Antibody Fv design against a bacterial DUF2750 domain-containing protein

The target is a bacterial DUF2750 domain-containing protein: MSERIISAIKLGGQQLAAVVTLPGPERYEYFIKRVADAREVWGLYQDGWALAKTDDGTLVFPMWPASDYASLCAEYEWDGYDAQAFSLEELIDELLPQLEEDRVLPGVFYTPGDKGITPSVVQLIGDLEDELRRT

The starting Fv, numbered sequentially along each chain, is: VH: QVQLVESGGGVVQPGRSLRLSCASSGFTFSSSAMHWVRQPPGKGLEWVAFISSSGRRKYYSDSVKGRFTISRDNSKNTVYLQMNSLRAEDTALYYCARFVGIFTLNNTTDYWGQGTLVTVSS VL: EIVLTQSPSSLSASVQDRVTITCRASQVINIYLAWFQQKPGKAPKLLIYAVKKLQSGVPSRFRGSGSGTDFTLTISSLQPEDFATYYCQQSESRPRTFGGGTKVDIK

Structure prediction before any mutation:
Amino acid sequence: MSERIISAIKLGGQQLAAVVTLPGPERYEYFIKRVADAREVWGLYQDGWALAKTDDGTLVFPMWPASDYASLCAEYEWDGYDAQAFSLEELIDELLPQLEEDRVLPGVFYTPGDKGITPSVVQLIGDLEDELRRT
Amino acid sequence: QVQLVESGGGVVQPGRSLRLSCASSGFTFSSSAMHWVRQPPGKGLEWVAFISSSGRRKYYSDSVKGRFTISRDNSKNTVYLQMNSLRAEDTALYYCARFVGIFTLNNTTDYWGQGTLVTVSS
Amino acid sequence: EIVLTQSPSSLSASVQDRVTITCRASQVINIYLAWFQQKPGKAPKLLIYAVKKLQSGVPSRFRGSGSGTDFTLTISSLQPEDFATYYCQQSESRPRTFGGGTKVDIK
């Protein structure tokens, strides 16, 4: 994480700095809990959804648990994109089945300095549904 | 080539039941949410029901909730609409449809059947 | 539920005319506004999705625009095959809803 990124996070809120510096697996767990609680998910949009790639060229759909985290990434790799919300129901019923059909991976909680976790669609749906049952 | 073919429509008296079927081919049905949309004669389109790709999530318009049940059989690439307690206002051409997803990543299109007519009259 | 109000409900136009159809939403729609064309006796056909994205195979004379609650379908030079009824649809918020339709008739 560059010092410039850390400074921007502190200007936007102290909570953001704590979460963004977590390792990928811990950001994944944070995503599951926050999305199950808030019932909304965030992507980046500019005449189409932002995409990333794995090192082997597999397309990835990046997603975030709140607008501020998505917007932070929009200031770097996805300059010009806007944070756009969709519901947890739309994630499970619409997006994840579409990604599976298109052979695109969900990408959970990218940061400017660190890639997100890329679970399978089945694993992500399972983890979200398990969390919903706990609450 | 994508095809959606509805069947099961007909003329029935109020209070009776009908079961509509929609057979599909030419796309990955098991990964697609499916919809029923109806159009009364000379009127506009009205969304009726939704079923998720797995069949676990179902939603209905308020006008049919409690009377209609959507279901699917992914092994047969078929979606169904069980219509109970039919009323005159249910008279319409019934389409099954797969819409372009709100997250489409490629240039796919919507798919509609040609519709099956349901007429509810005394 | 988002109510979509189309205007006009019908219009008459000549071949080569510029035609504008509006769709006003009861709530803000960010992305998921689509336009469909329906000819008599046929199923609807997608023209435009995501406000302004032209579906493959749809002629470039069709254009979608708008933001917030106000959206427009424009046909820049009406052709004989464009006489149909046009519907807007939103999928921003459940349930999906359609506008009441705009019938475009030959003058």

All structures and binding outcomes here are computed predictions, not measurements.

The first mutant combines VH S31L with VL I31F, R94Y and R96Y. It ranks lower than the starting design, which remains the baseline. Originally, VH S31 rests against target E101, VL I31 against target Y45, W49 and Q84, and VL R96 only grazes target E94. VL R94 forms a salt bridge with target D93, which tyrosine cannot do. The mutant has no reliable placement on the target, so the cause stays open.

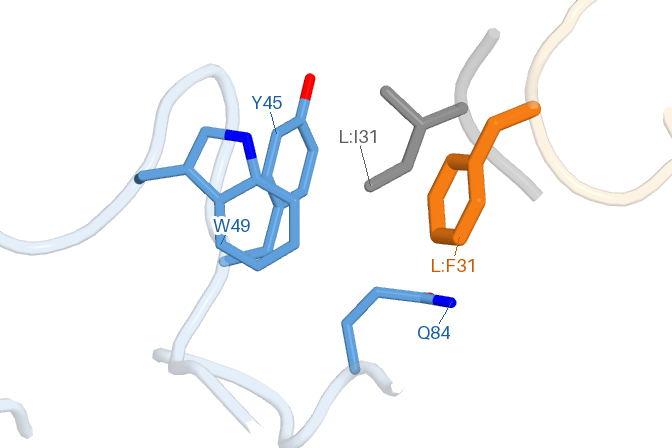
VL I31F beside target Y45, W49 and Q84, with the old side chain gray, the new one orange and target residues blue. These views use one predicted model apiece and draw its polar contacts as dashes; the text counts only contacts that most of the models share.

Swapping in VH S31P and F50I with VL I31V and R94K also gives a lower rank, and the baseline stands. The side chains shrink at VH 50, which lay against target D93, and at VL 31, beside the target's aromatic rings. Reduced packing is a possible cost, but the modelled pose is too uncertain to show it.

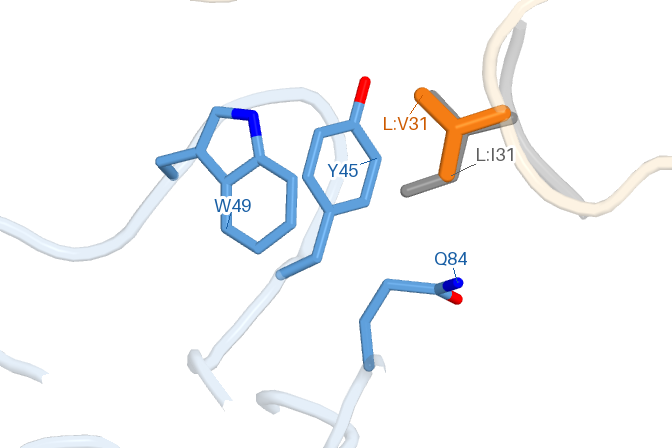
VL I31V, laid onto the earlier design's pose, with target Y45, W49 and Q84.

With VH S53H, T104S and N106F, the design ranks higher and becomes the baseline. In CDR-H3, VH N106 made a hydrogen bond to target D102; phenylalanine instead lies against target L59, D102 and V104, and neighboring VH L105 gains contact with target W49. In CDR-H2, VH H53 settles onto target P97, which serine hardly reached. VH 104 has no steady contact either way. Covering more nonpolar surface probably helps, though the swaps cannot be credited separately.

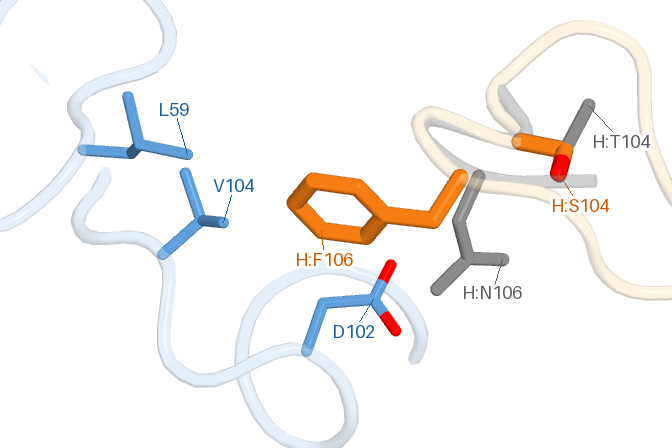
VH N106F and T104S with target L59, D102 and V104.

Adding VH S31L and S54R ranks higher again, and both swaps are kept. In CDR-H1, VH S31 only brushed target P97 and E101, whereas the longer leucine packs along target E100 and E101, plausibly using the carbon stems of these glutamates. In CDR-H2, VH 54 goes from no steady contact to a salt bridge with target E129. Either extension in reach could account for the gain.

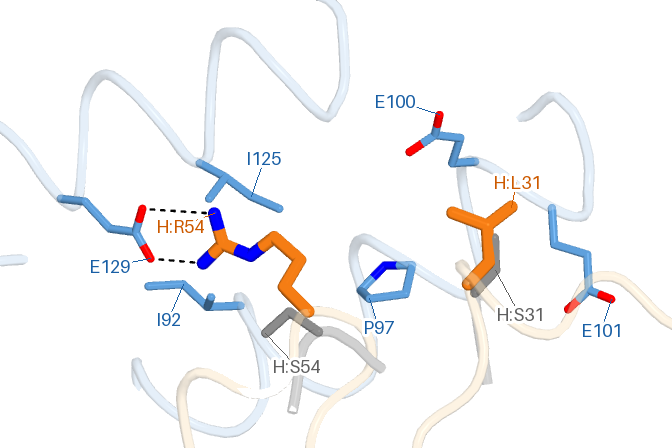
VH S31L and S54R with target P97, E100, E101 and E129.

The pair VH Y59W and VL K53R ranks far lower and is dropped. In CDR-H2, tryptophan loses the faint contact that VH Y59 had with target E89. In CDR-L2, arginine keeps the lysine's hydrogen bond to the target D47 backbone and also presses against that residue. These small changes do not explain so large a fall.

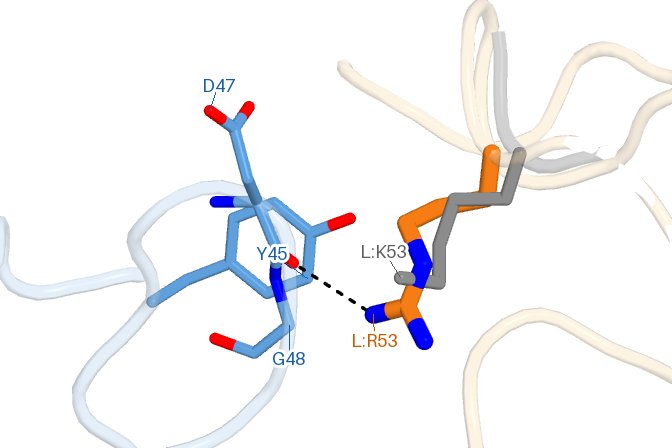
VL K53R with target Y45, D47 and G48.

A mutant carrying VH H53N and F103M plus VL Y32F and R96L ranks far lower, leaving the baseline unchanged. In the baseline, VH F103 sits among target W49, F86, E90, E94 and L95, VH H53 lies on target P97, and VL Y32 hydrogen-bonds to target E90, while VL R96 has no steady partner. The mutant yields no trustworthy pose. Losing the ring at VH 103 and the hydroxyl at VL 32 are plausible costs on chemical grounds alone.

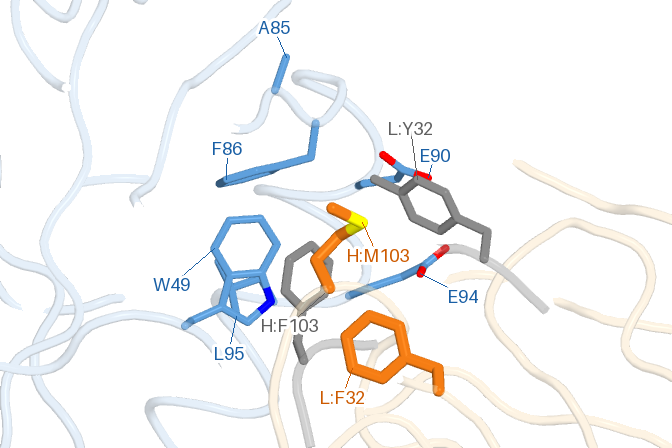
VH F103M and VL Y32F with target W49, F86, E90, E94 and L95.

Together, VH L31Y and A33S and VL I31F and K53Y rank far lower, and none is kept. VH Y31 retains the leucine's contacts, and VH S33 adds a hydrogen bond to the target D93 backbone. VL F31 reaches target Q84 as well as Y45, while VL Y53 trades its backbone hydrogen bond for packing against target Y45 and D47. Other hydrogen bonds appear, but VH L105 leaves target L51. The contacts give no clear explanation, and having more of them evidently does not guarantee a higher rank.

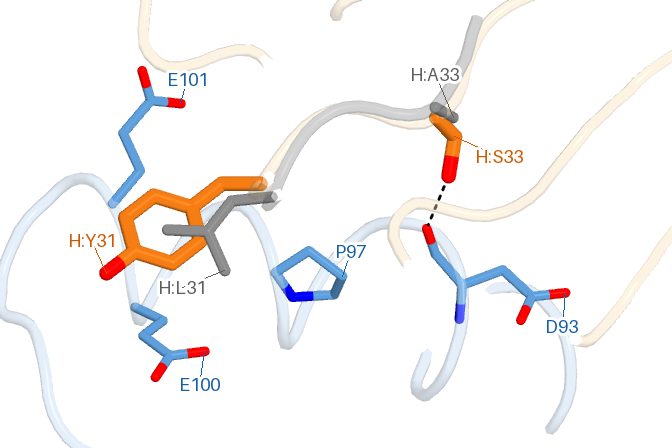
VH L31Y and A33S with target D93, P97, E100 and E101.

VH T109R with VL K53Q ranks higher and sets a new baseline. Glutamine gives up the hydrogen bond to the target D47 backbone and only skims target Y45, D47 and G48. VH 109, in CDR-H3, has no steady contact before or after in this comparison. The benefit may be indirect, since target E89 gains a hydrogen bond from VH Y59 and a salt bridge from VL R94.

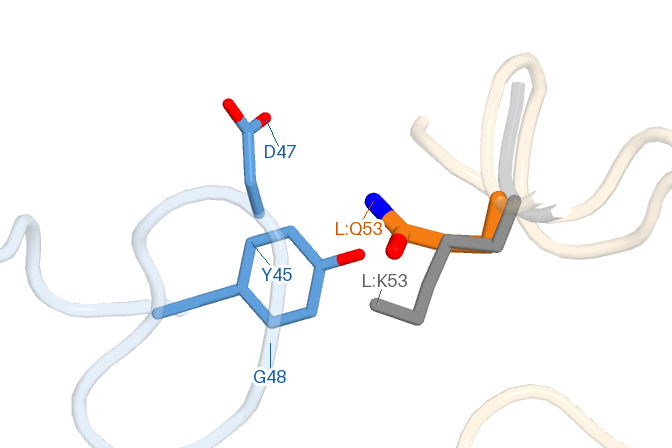
VL K53Q with target Y45, D47 and G48.

The next mutant has VH R56I with VL I31F, R94H and R96Y. It ranks higher, and all four swaps carry forward. VL F31 adds target W49 to the isoleucine's contacts with target Y45 and Q84, placing a ring among rings. In CDR-L3, VL Y96 hydrogen-bonds to target E94, which arginine scarcely met. Elsewhere, VH Y59 packs against target E89 and VH N107 hydrogen-bonds to target D102. These gains appear to outweigh the lost salt bridges from VH R56 to target E129 and from VL R94 to target E89. VL I31F and R96Y both appeared in losing company earlier, so a combination's rank is no verdict on each swap.

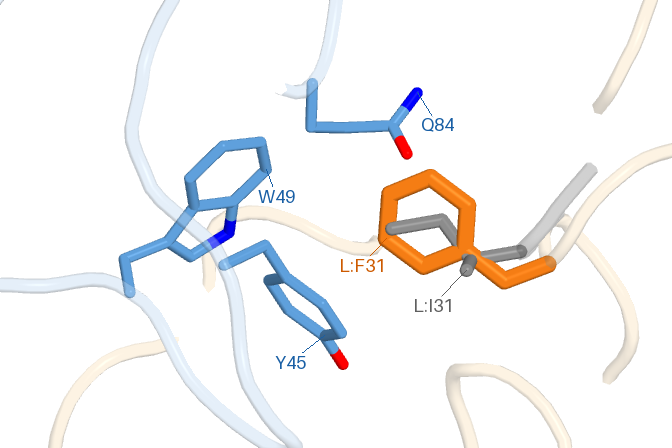
VL I31F with target Y45, W49 and Q84.

With VH F99L and VL Q55G, the rank is about the same, and the baseline stays. Neither position holds a steady target contact before or after. VH T28 loses target E101 and VH L105 loses target L51 and V104, without an evident penalty.

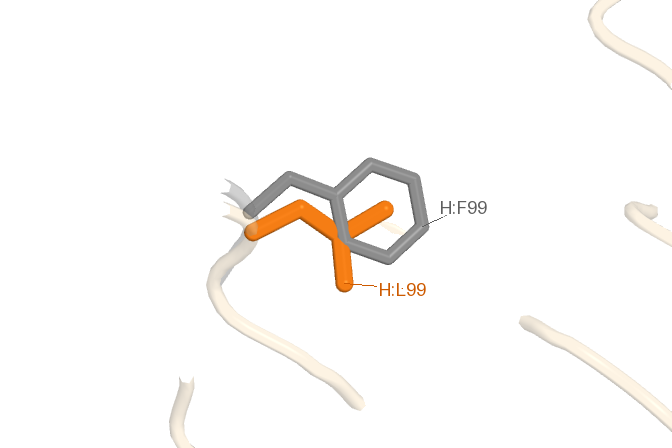
VH F99L, with no target residue close enough to be drawn.

Combining VH G101S with VL N30T and K52S ranks lower, so these swaps are set aside. Serine at VL 52 loses the lysine's salt bridge to target D47, and VL T30 loses a slight touch on target Q84. VH S101 gains only glancing contact with target E94 and Q98. The missing charge pair is a likely contributor, although VH T28, Y59 and N107 also lose contacts.

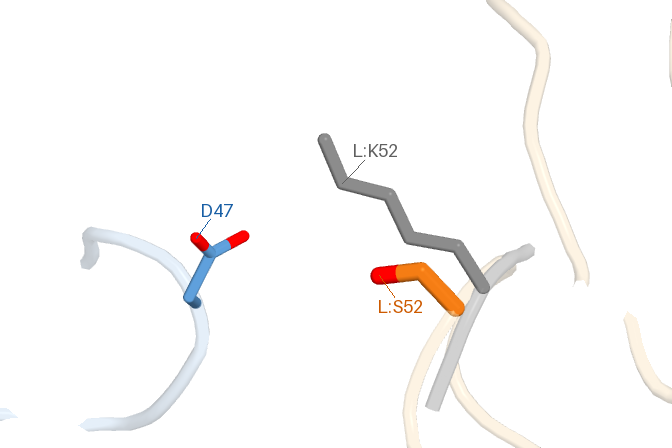
VL K52S with target D47.

VH H53W and F103T with VL K52N rank lower and are not retained. Tryptophan extends from target P97 to D93 and I125 and hydrogen-bonds to the target I92 backbone. Threonine, however, leaves the phenylalanine's site around target W49, F86 and L95 for target Q98, with VH I102 partly filling in. VL N52 loses the salt bridge to target D47, and VH L105 comes off target W49. The losses seem to exceed whatever the tryptophan adds.

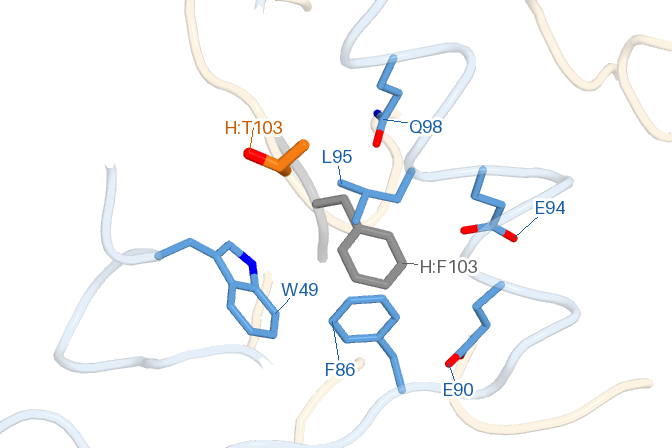
VH F103T with target W49, F86, E90, E94, L95 and Q98.

The CDR-H3 swaps VH I102M and L105I rank lower, and the baseline holds. VH 102 keeps its hydrogen bond to target W49, which uses the binder's backbone. Isoleucine at VH 105 still meets target L51 and F61 but exchanges target W49 and V104 for L99. Branching nearer the backbone may fit this patch less well, though VH Y59 and N107 also lose their hydrogen bonds.

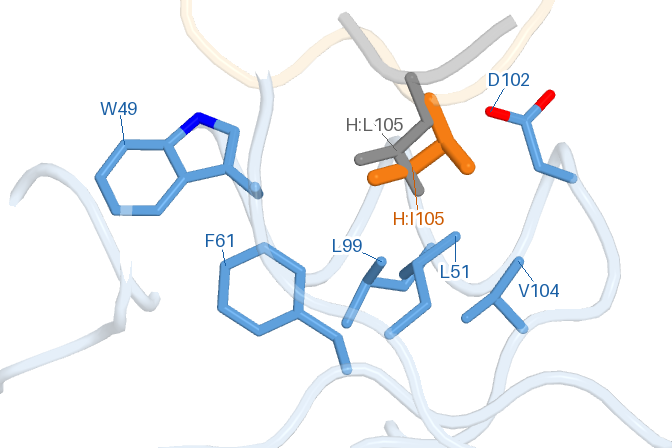
VH L105I with target W49, L51, F61, L99 and V104.

Pairing VH F103Y with VL Y32P gives a lower rank, and neither is kept. VH Y103 preserves the phenylalanine's packing and adds hydrogen bonds to target E90 and Q98. VL P32 loses the tyrosine's packing and hydrogen bond at target E90, and VH Y59 parts from target E89. This suggests the proline is the costlier swap, but it is not tested alone.

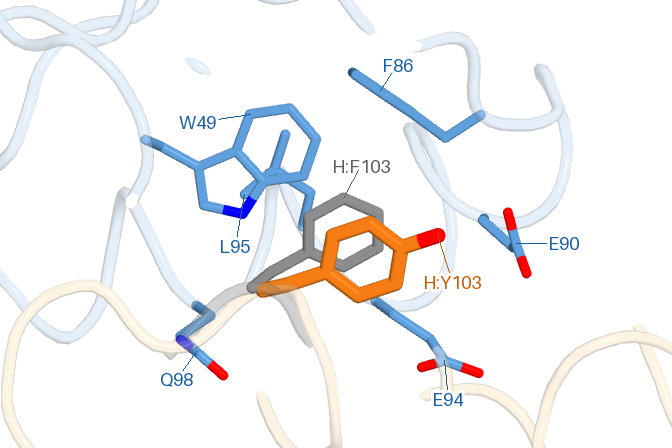
VH F103Y with target W49, F86, E90, E94, L95 and Q98.

The best design ranks far higher than the start and has a confidently predicted interface. It carries VH S31L, S53H, S54R, R56I, T104S, N106F and T109R, with VL I31F, K53Q, R94H and R96Y.

Its sequence is: VH: QVQLVESGGGVVQPGRSLRLSCASSGFTFSLSAMHWVRQPPGKGLEWVAFISHRGIRKYYSDSVKGRFTISRDNSKNTVYLQMNSLRAEDTALYYCARFVGIFSLFNTRDYWGQGTLVTVSS VL: EIVLTQSPSSLSASVQDRVTITCRASQVINFYLAWFQQKPGKAPKLLIYAVKQLQSGVPSRFRGSGSGTDFTLTISSLQPEDFATYYCQQSESHPYTFGGGTKVDIK

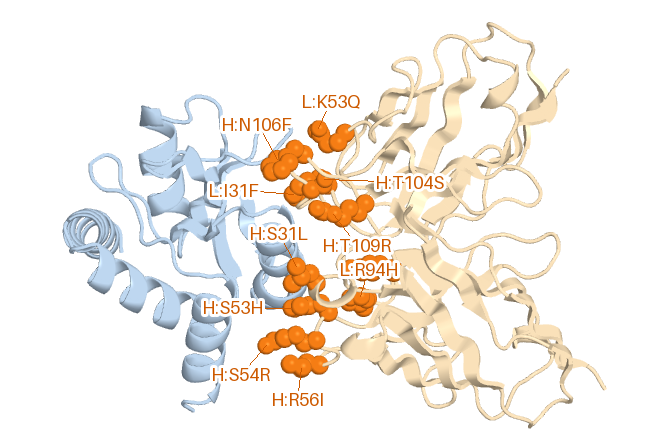
The final complex, with the target pale blue, the binder pale orange and side chains that differ from the start as orange spheres.

The predictions favor a hydrophobic CDR-H3 at the heart of the interface. That means phenylalanine at VH 103 against target W49, F86 and L95, leucine at VH 105 against target W49, L51, F61 and V104, and phenylalanine at VH 106 against target L59 and V104. Packing extends outward through VL F31 on target Y45 and W49, and through VH L31 and H53 along the target helix bearing P97.

Around this core, the predictions favor positive charges and hydrogen-bond donors facing the target's acids. In the final model, VH R54 pairs with target E129, VH R57 with target D93, VH R98 with target E101 and VL K52 with target D47. VH R109, initially unengaged, bridges to target E101 and D102. Tyrosines at VH 59, VL 32 and VL 96 hydrogen-bond to target E89, E90 and E94, respectively. Not every salt bridge is needed, as the arginines at VH 56 and VL 94 can go.

The predictions disfavor combinations that replace VH F103, VH L105, VH Y59, VL Y32 or VL K52, or that put bulky arginine or tyrosine at VL 53. Because every mutant carries several swaps, these preferences for individual positions remain inferences.